Nanobody variants against a Hymenobacter immunity protein

The target is the Immunity protein 35 domain-containing protein from Hymenobacter.

Target sequence: MDSLTRVETWLEAGKQIGKSAPVKENGNIVWWSVGVQKWQGIYKLYTDSFIESKPLDYDSDSEEIVEAADFETLSNLVSSKSPFKIEELAPLKGQKIFNPRF

Starting nanobody sequence: QVQLQESGGGLVQPGGSLRLSCAASGSISKLAILGWYRQDPGKGRELVALILRDGSTNYAGSVKGRFTISRDNAKNTVYLEMSSLKPEDTAVYYCNALRGRFGRGPGEFWGQGTQVTVSS

This is the structural model for those sequences.
């Protein structure tokens, strides 16, 4: 089973998948988090990022939720809105989000 | 970046009430998720309640209708109002904060915990 088929299978089963990792950007460590779920027939993409060394209320922190009608559009959004590819996403280990609406 | 300190725990009789407070050393207004977890001796930490930046809340089924989470951004404080307490609510309660919804590493903050004991 290739990685794209596995990802699509997880989403069709209603699983919430994602990735969180540090990335070097312009001399800073930026923590990126990406989450994806298919909810009520629509793919939802969640992203956030923050610069590790900056205070919590710094304007460079970001949070965004975007929708896609199909898997190809979702895959392109993951790549354009984050440093990750959709193939890198997986069900989260030790997930701490207790049933928040994604 | 943010230090969390819980208070308000103690010994209480079944049916009683307690209010837990979690004081943060920095601004909580932009944190994505604030929450309370609890841990019984010999068990893992379990989620009790979450409050998101937009004010929406989520509760574990075992505490719905009895516990209320709230936040006061001006005081940088998170609260857990506990009522109708049962012996099974006995645990160490931990305050948790996430800078992003899928927090990992430096975006996750924990308090030291406060003991709640429900016993006759």
């Amino acid at each position: 089973m290739d990685s794209l088929t596995r990802v699509e299978t997880w989403l069709e089963a209603g699983k919430q998948i994602g990735k969180s990792a540090p990335v070097k950007e312009n001399g800073n460590i930026v923590w990126w988090s990406v989450g994806v779920q298919k909810w009520q027939g629509i793919y939802k993409l969640y992203t956030d990022s923050f610069i590790e060394s900056k205070p919590l209320d710094y304007d460079s922190d970001s949070e965004e939720i975007v929708e896609a009608a199909d898997f190809e559009t979702l895959s392109n959004l993951v790549s354009s809105k984050s440093p990750f590819k959709i193939e890198e996403l997986a069900p989260l280990k030790g997930q701490k989000i207790f049933n928040p609406r994604f | 970046q943010v230090q969390l300190q819980e208070s308000g725990g103690g010994l209480v009789q079944p049916g009683g009430s307690l209010r837990l407070s979690c004081a943060a050393s920095g601004s909580i207004s932009k944190l994505a998720i604030l929450g309370w977890y609890r841990q019984d001796p010999g068990k893992g930490r379990e989620l009790v309640a979450l409050i998101l930046r937009d004010g929406s809340t989520n509760y574990a089924g075992s505490v719905k209708g009895r516990f209320t989470i709230s936040r006061d951004n001006a005081k940088n404080t998170v609260y857990l109002e506990m009522s109708s307490l049962k012996p099974e609510d006995t645990a160490v309660y931990y305050c948790n904060a996430l800078r992003g919804r899928f927090g990992r590493g430096p975006g996750e903050f924990w308090g030291q915990g406060t003991q709640v004991t429900v016993s006759s």

All structures and outcomes here are computed predictions, plausible but not confirmed by measurement.

Variant 1. The binder's N58, in CDR2, only grazes target P100. Is N58→D predicted to help or hurt? Result: Neither, so the starting design remains the current lead. D58 finds no lasting partner, and binder L50 loses its contact with target I97. The position seems too peripheral for this mutation to matter alone.

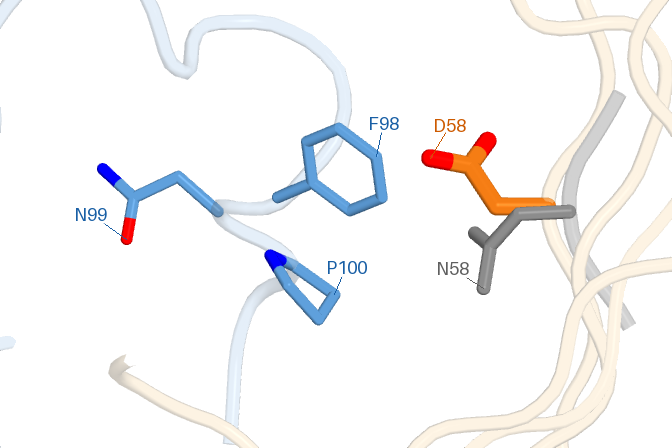
N58→D near target F98, N99 and P100, with the old side chain gray, the new one orange and target residues blue. Here and below, any dashes link polar atoms that lie close in one sampled model; a bond that most other predictions lack is treated as absent in the text.

Variant 2. The binder's G100, in CDR3, lightly brushes target Y46 and D48. Is the G100→L variant predicted to bind less well than the current lead? Result: Yes, weaker binding is predicted, and the mutation is dropped. No reliable bound arrangement emerges. The loop may need glycine's small size or backbone flexibility here.

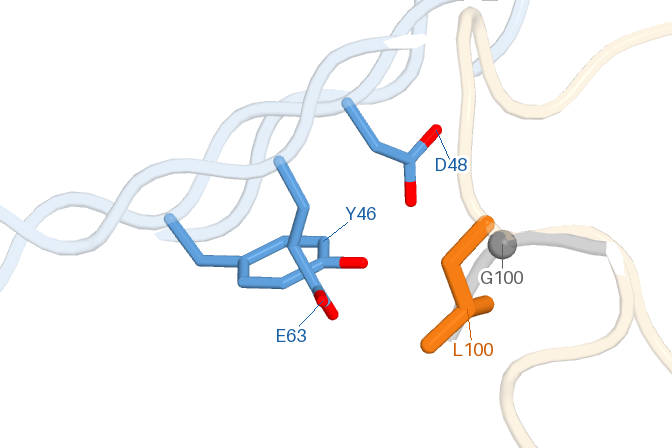
G100→L laid onto the earlier design's pose, with target Y46, D48 and E63.

Variant 3. The binder's R99, in CDR3, rests against target F50 and L56, hydrogen-bonds to the backbone of target K54 and P55, and forms a salt bridge with target D61. Does R99→K make the modelled binder stickier? Result: No, it is predicted to be less sticky, so R99 stays. The variant cannot be placed with confidence. Lysine keeps the charge, but probably cannot reach as many partners as arginine's broad guanidinium group.

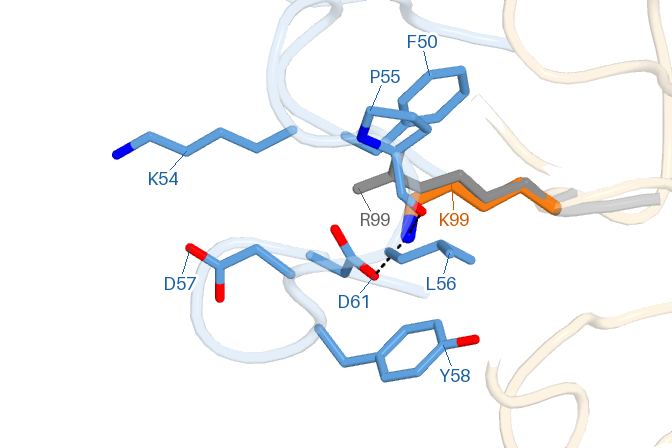
R99→K among target F50, K54, P55, L56 and D61.

Variant 4. The binder's S27, in CDR1, makes only faint contact with target L56. True or false: S27→T would boost predicted affinity. Result: True, predicted affinity goes up, and this variant becomes the current lead. T27 skims target L56 and D57, binder K30 now leans on target L56, and binder R101 loses a backbone hydrogen bond to target Y46. Threonine's extra methyl group may steady CDR1, but the contacts do not clearly explain the gain.

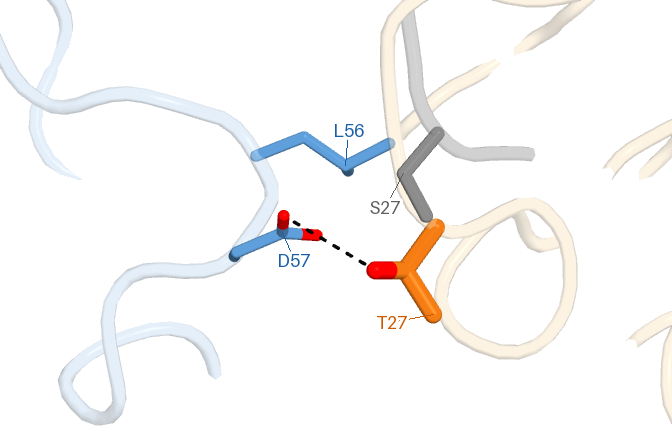
S27→T beside target L56 and D57.

Variant 5. The binder's R53, in CDR2, forms a salt bridge with target E63. Should R53→N help or hurt? Result: It hurts predicted binding badly and is not kept. The model finds no convincing way to dock the variant. Asparagine is short and neutral, so the likely cause is the loss of the charge pair on this acidic part of the target.

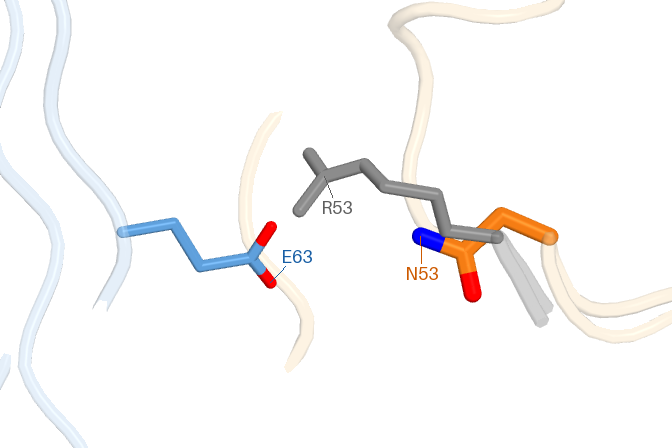
R53→N beside target E63.

Variant 6. In CDR3, the binder's R99 engages target F50, K54, P55, L56 and D61, while its R101 lies against target Y46 and makes a backbone hydrogen bond to target D48. Is the variant combining R99→S with R101→F expected to bind less well than the current lead? Result: Yes, far weaker binding is expected, and both arginines stay. The variant's placement is uncertain. Removing two positive charges facing an acidic surface is plausibly costly, though neither mutation's share can be separated.

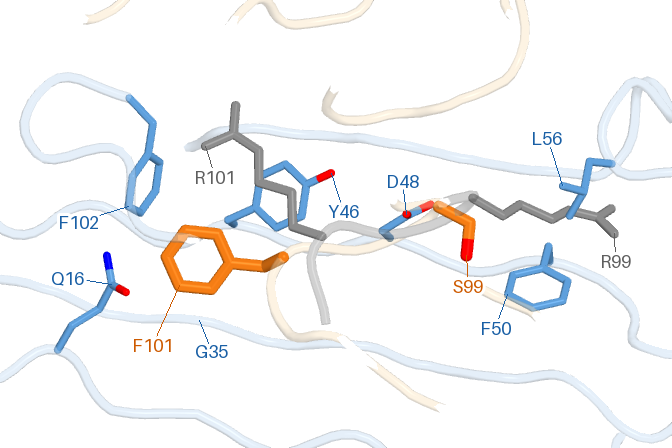
R99→S and R101→F, with target Y46, D48, F50 and L56.

Variant 7. The binder's R101 meets target Y46, and its backbone bonds to target D48. Does R101→M make the binder stickier in the model? Result: No, it is computed to be less sticky, and the lead is unchanged. M101 keeps both contacts and adds packing against target F98, so the contacts alone do not explain the decline. Losing a positive charge near the target's acidic residues may outweigh the added hydrophobic contact.

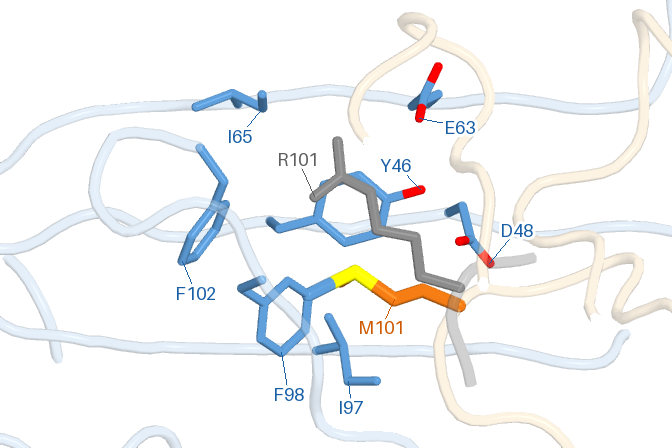
R101→M, with target Y46, D48, E63 and F98.

Variant 8. The binder's F102, in CDR3, nestles among target S33, V34, G35, Y46, L92 and F98, while its R99 holds the region around target L56 and D61. True or false: R99→S with F102→R would raise computed affinity. Result: False; computed affinity falls steeply, and the pair is discarded. No dependable complex is predicted. Serine is probably too short for R99's partners, and arginine may be ill suited to a largely nonpolar pocket, but either or both could be responsible.

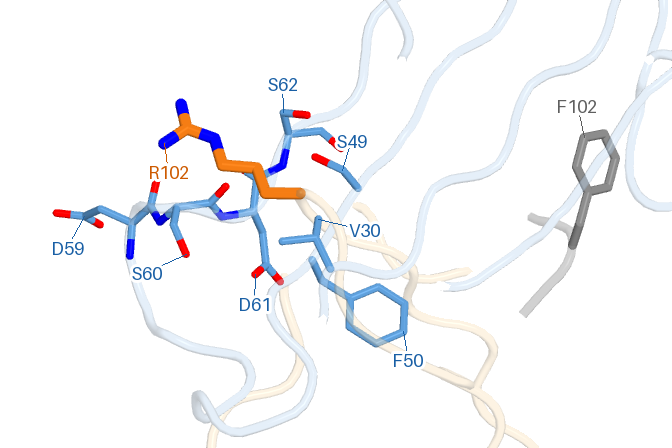
F102→R laid onto the earlier design's pose, with target V30, F50, D59 and D61.

Variant 9. The ring of binder F102 sits against target V34, G35, Y46, L92 and their neighbors. Does F102→Y help or hurt predicted binding? Result: It hurts greatly, so phenylalanine stays. Although only a hydroxyl is added, the model no longer settles on a binding mode. The pocket may lack the room or the hydrogen-bond partner that a buried hydroxyl needs.

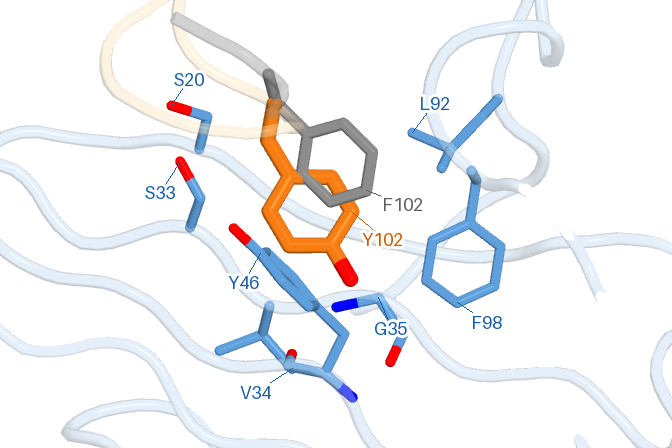
F102→Y laid onto the earlier design's pose, with target V34, G35, Y46 and L92.

Variant 10. The binder's P106, in CDR3, rests on target W31 and E52. Is weaker binding predicted for the P106→W variant than for the current lead? Result: Yes, much weaker binding is predicted, and proline is retained. The variant has no trustworthy docked position. Proline restricts the backbone and may hold CDR3 in shape, whereas tryptophan removes that restraint and adds considerable bulk.

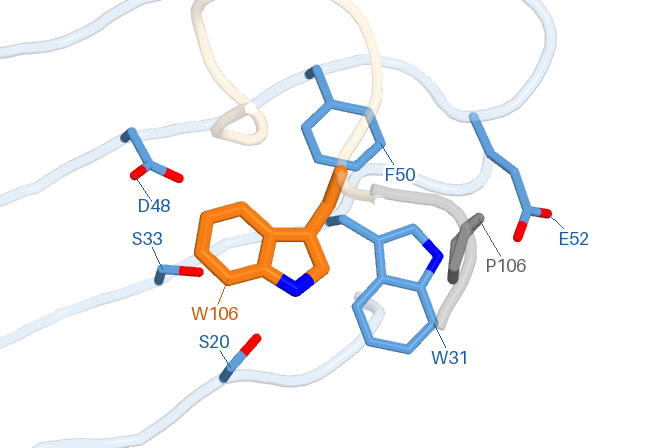
P106→W laid onto the earlier design's pose, with target W31, F50 and E52.

Variant 11. Binder R101 lies against the aromatic target Y46, with its backbone bonded to target D48. Is R101→Y predicted to make the binder stickier? Result: No, it is predicted to be less sticky, and the mutation is set aside. Its bound geometry is unresolved. As with methionine, a large neutral side chain seems unable to replace arginine's charged tip.

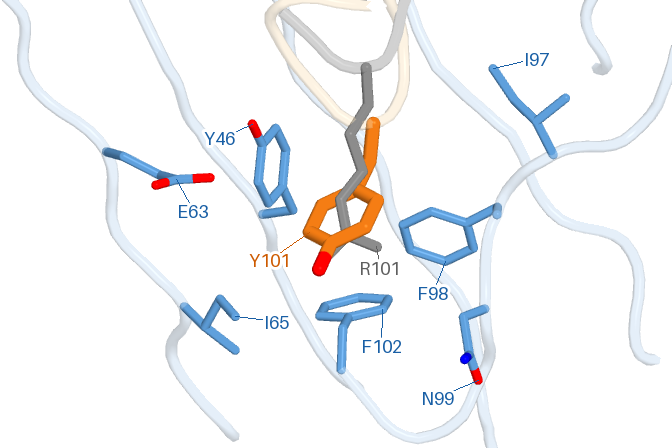
R101→Y, with target Y46, E63, F98 and F102.

Variant 12. In CDR2, the binder's D54 has no stable target contact, and its N58 just brushes target N99. True or false: D54→R with N58→D would boost predicted affinity. Result: True, predicted affinity rises greatly, and both mutations enter the current lead. R54 forms a salt bridge with target E63 and lies against target I65, while D58 meets target F98. Replacing a negative charge with a positive one near target E63 is a plausible reason. N58→D alone makes little difference in variant 1, but D54→R is not tested alone, so the gain belongs to the pair.

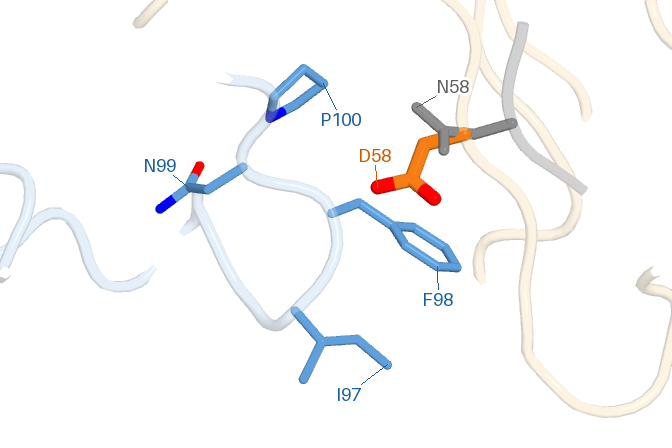
N58→D, with target I97, F98, N99 and P100.

Variant 13. The binder's L50, in CDR2, is in marginal contact with target F98 and P100. In the model, does L50→V help or hurt? Result: Neither; predicted binding is about the same, and L50 stays. V50 keeps only a light touch on target P100. These loose contacts apparently contribute little, so a shorter hydrophobic side chain is tolerated.

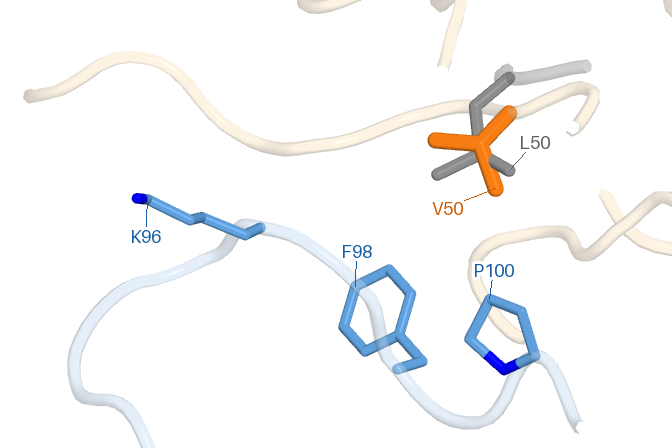
L50→V near target K96, F98 and P100.

Variant 14. Binder R101 now presses against target Y46 and F102, bonds through its own backbone to target D48, and hydrogen-bonds to the backbone of target P100. Is the R101→K variant expected to bind less well than the current lead? Result: Yes, far weaker binding is expected, so arginine remains. The model cannot position this variant reliably. Charge alone appears insufficient, and arginine's reach and flat, hydrogen-bonding end probably matter too.

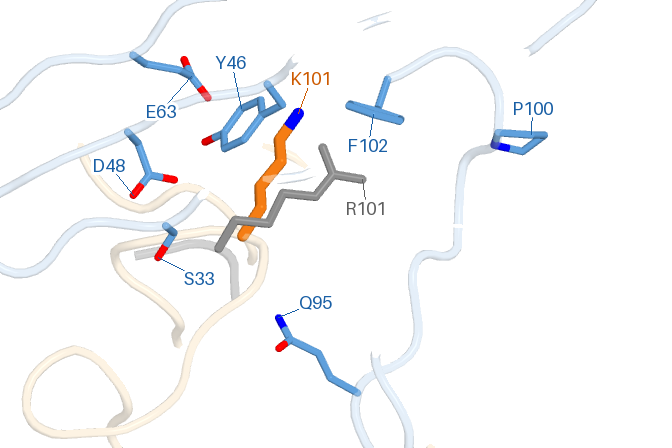
R101→K, with target Y46, D48, P100 and F102.

Variant 15. The binder's G100 sits just within reach of target S33, D48 and F50. Does G100→R make the modelled binder stickier? Result: No, it is predicted to be far less sticky, and glycine is kept. R100 forms a salt bridge with target D48, but the nanobody docks differently. Together with the leucine variant, this suggests that the original arrangement cannot accommodate a large side chain here, even one of complementary charge.

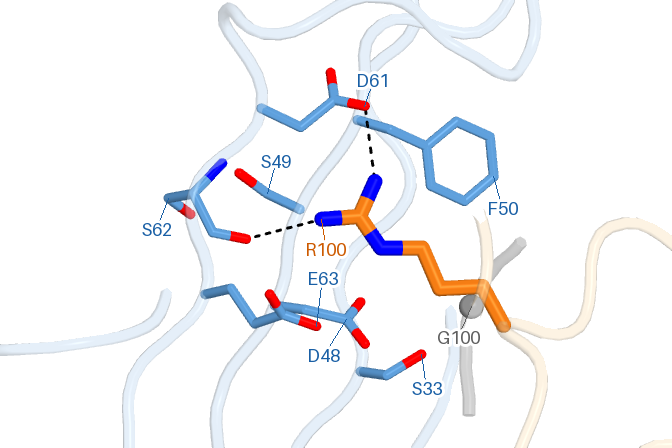
G100→R, with target S33, D48, F50 and D61.

Variant 16. The binder's A32, in CDR1, scarcely reaches target Y46 and D48. True or false: A32→K would increase computed affinity. Result: True, computed affinity goes up, and this variant becomes the current lead. K32 runs along target D48 and E63 and forms a salt bridge with target D61, while binder R53 gives up its packing against target E63. Lysine probably spans a gap that alanine leaves open, bringing a positive charge into the acidic cluster.

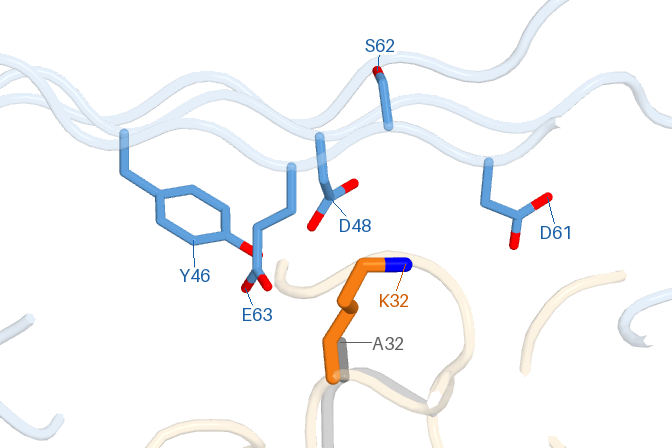
A32→K, with target Y46, D48, D61 and E63.

Variant 17. With binder K32 also paired to target D61, binder R99 still contacts target F50, K54, P55, L56 and D61. Does R99→K help or hurt predicted binding in this setting? Result: It hurts severely and is rejected. K99 keeps target F50 and the bond to target K54's backbone, but loses the other partners. The nanobody shifts, breaking binder K30's salt bridge with target D59 and parting binder L47 and D58 from target F98. Arginine here seems to position the whole interface.

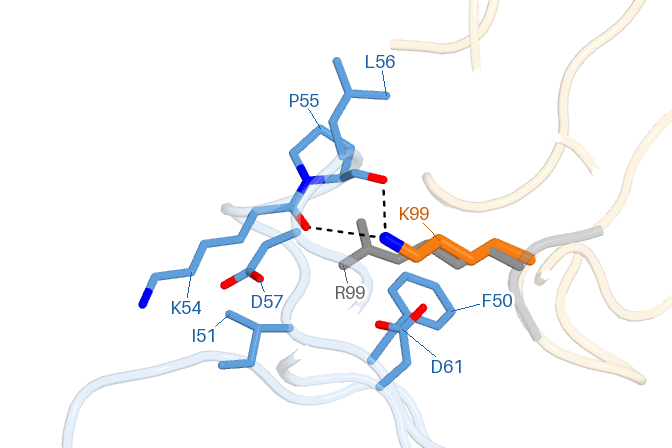
R99→K, with target F50, K54, P55, L56 and D61.

Variant 18. Binder R99 links target F50, L56 and D61, while binder F102 makes a backbone hydrogen bond to target S33 and fits against target S33, V34, G35, Y46 and L92. Is the variant carrying R99→I and F102→A predicted to bind less well than the current lead? Result: Yes, much weaker binding is predicted, and neither mutation is kept. No credible bound structure results. Isoleucine cannot make arginine's polar bonds and alanine would leave the pocket mostly empty, so both may contribute.

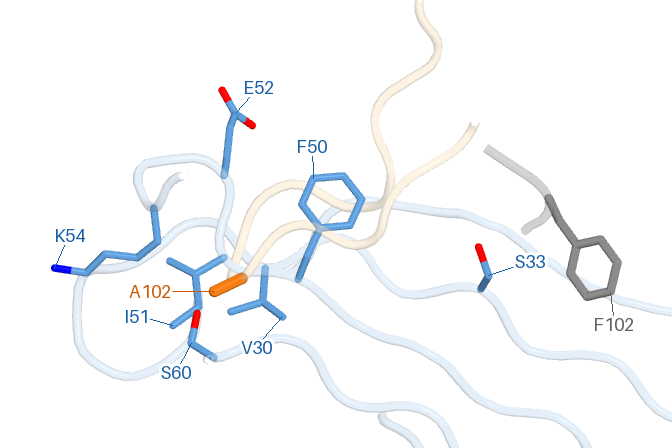
F102→A laid onto the earlier design's pose, with target S33, F50, E52 and K54.

The best design overall is variant 16, which carries S27→T, A32→K, D54→R and N58→D. It is predicted to bind far better than the starting nanobody, and its interface is modelled with confidence.

Final sequence: QVQLQESGGGLVQPGGSLRLSCAASGTISKLKILGWYRQDPGKGRELVALILRRGSTDYAGSVKGRFTISRDNAKNTVYLEMSSLKPEDTAVYYCNALRGRFGRGPGEFWGQGTQVTVSS

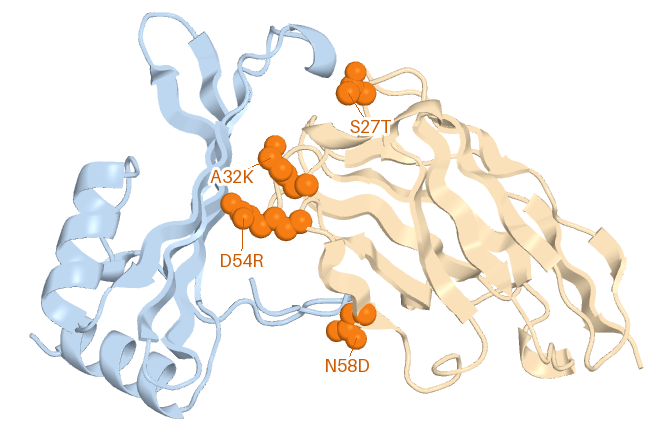
The final complex, with the target pale blue, the binder pale orange and the side chains that differ from the start as orange spheres.

What does this target want from a binder? The predictions favor an interface carried by CDR3. Binder R99 ties together target F50, the K54 to L56 stretch and D61, binder R101 lies against target Y46, and binder F102 fills the pocket around target V34, G35 and L92. Glycine at binder position 100 and proline at 106, the latter against target W31, probably preserve the loop's fit.

Around that core, the predictions favor long, positive side chains facing the target's acidic D48, D61 and E63: lysine at binder position 32, arginine at 53, and arginine at 54 as tested together with aspartate at 58. Threonine is favored at binder position 27, where it hydrogen-bonds to target D57 in the final design, and position 50 accepts leucine or valine.

The predictions argue against bulk at binder positions 100 and 106, and against neutral replacements for binder R53 or R101. Even conservative changes in the core are disfavored, including lysine at 99 or 101 and tyrosine at 102.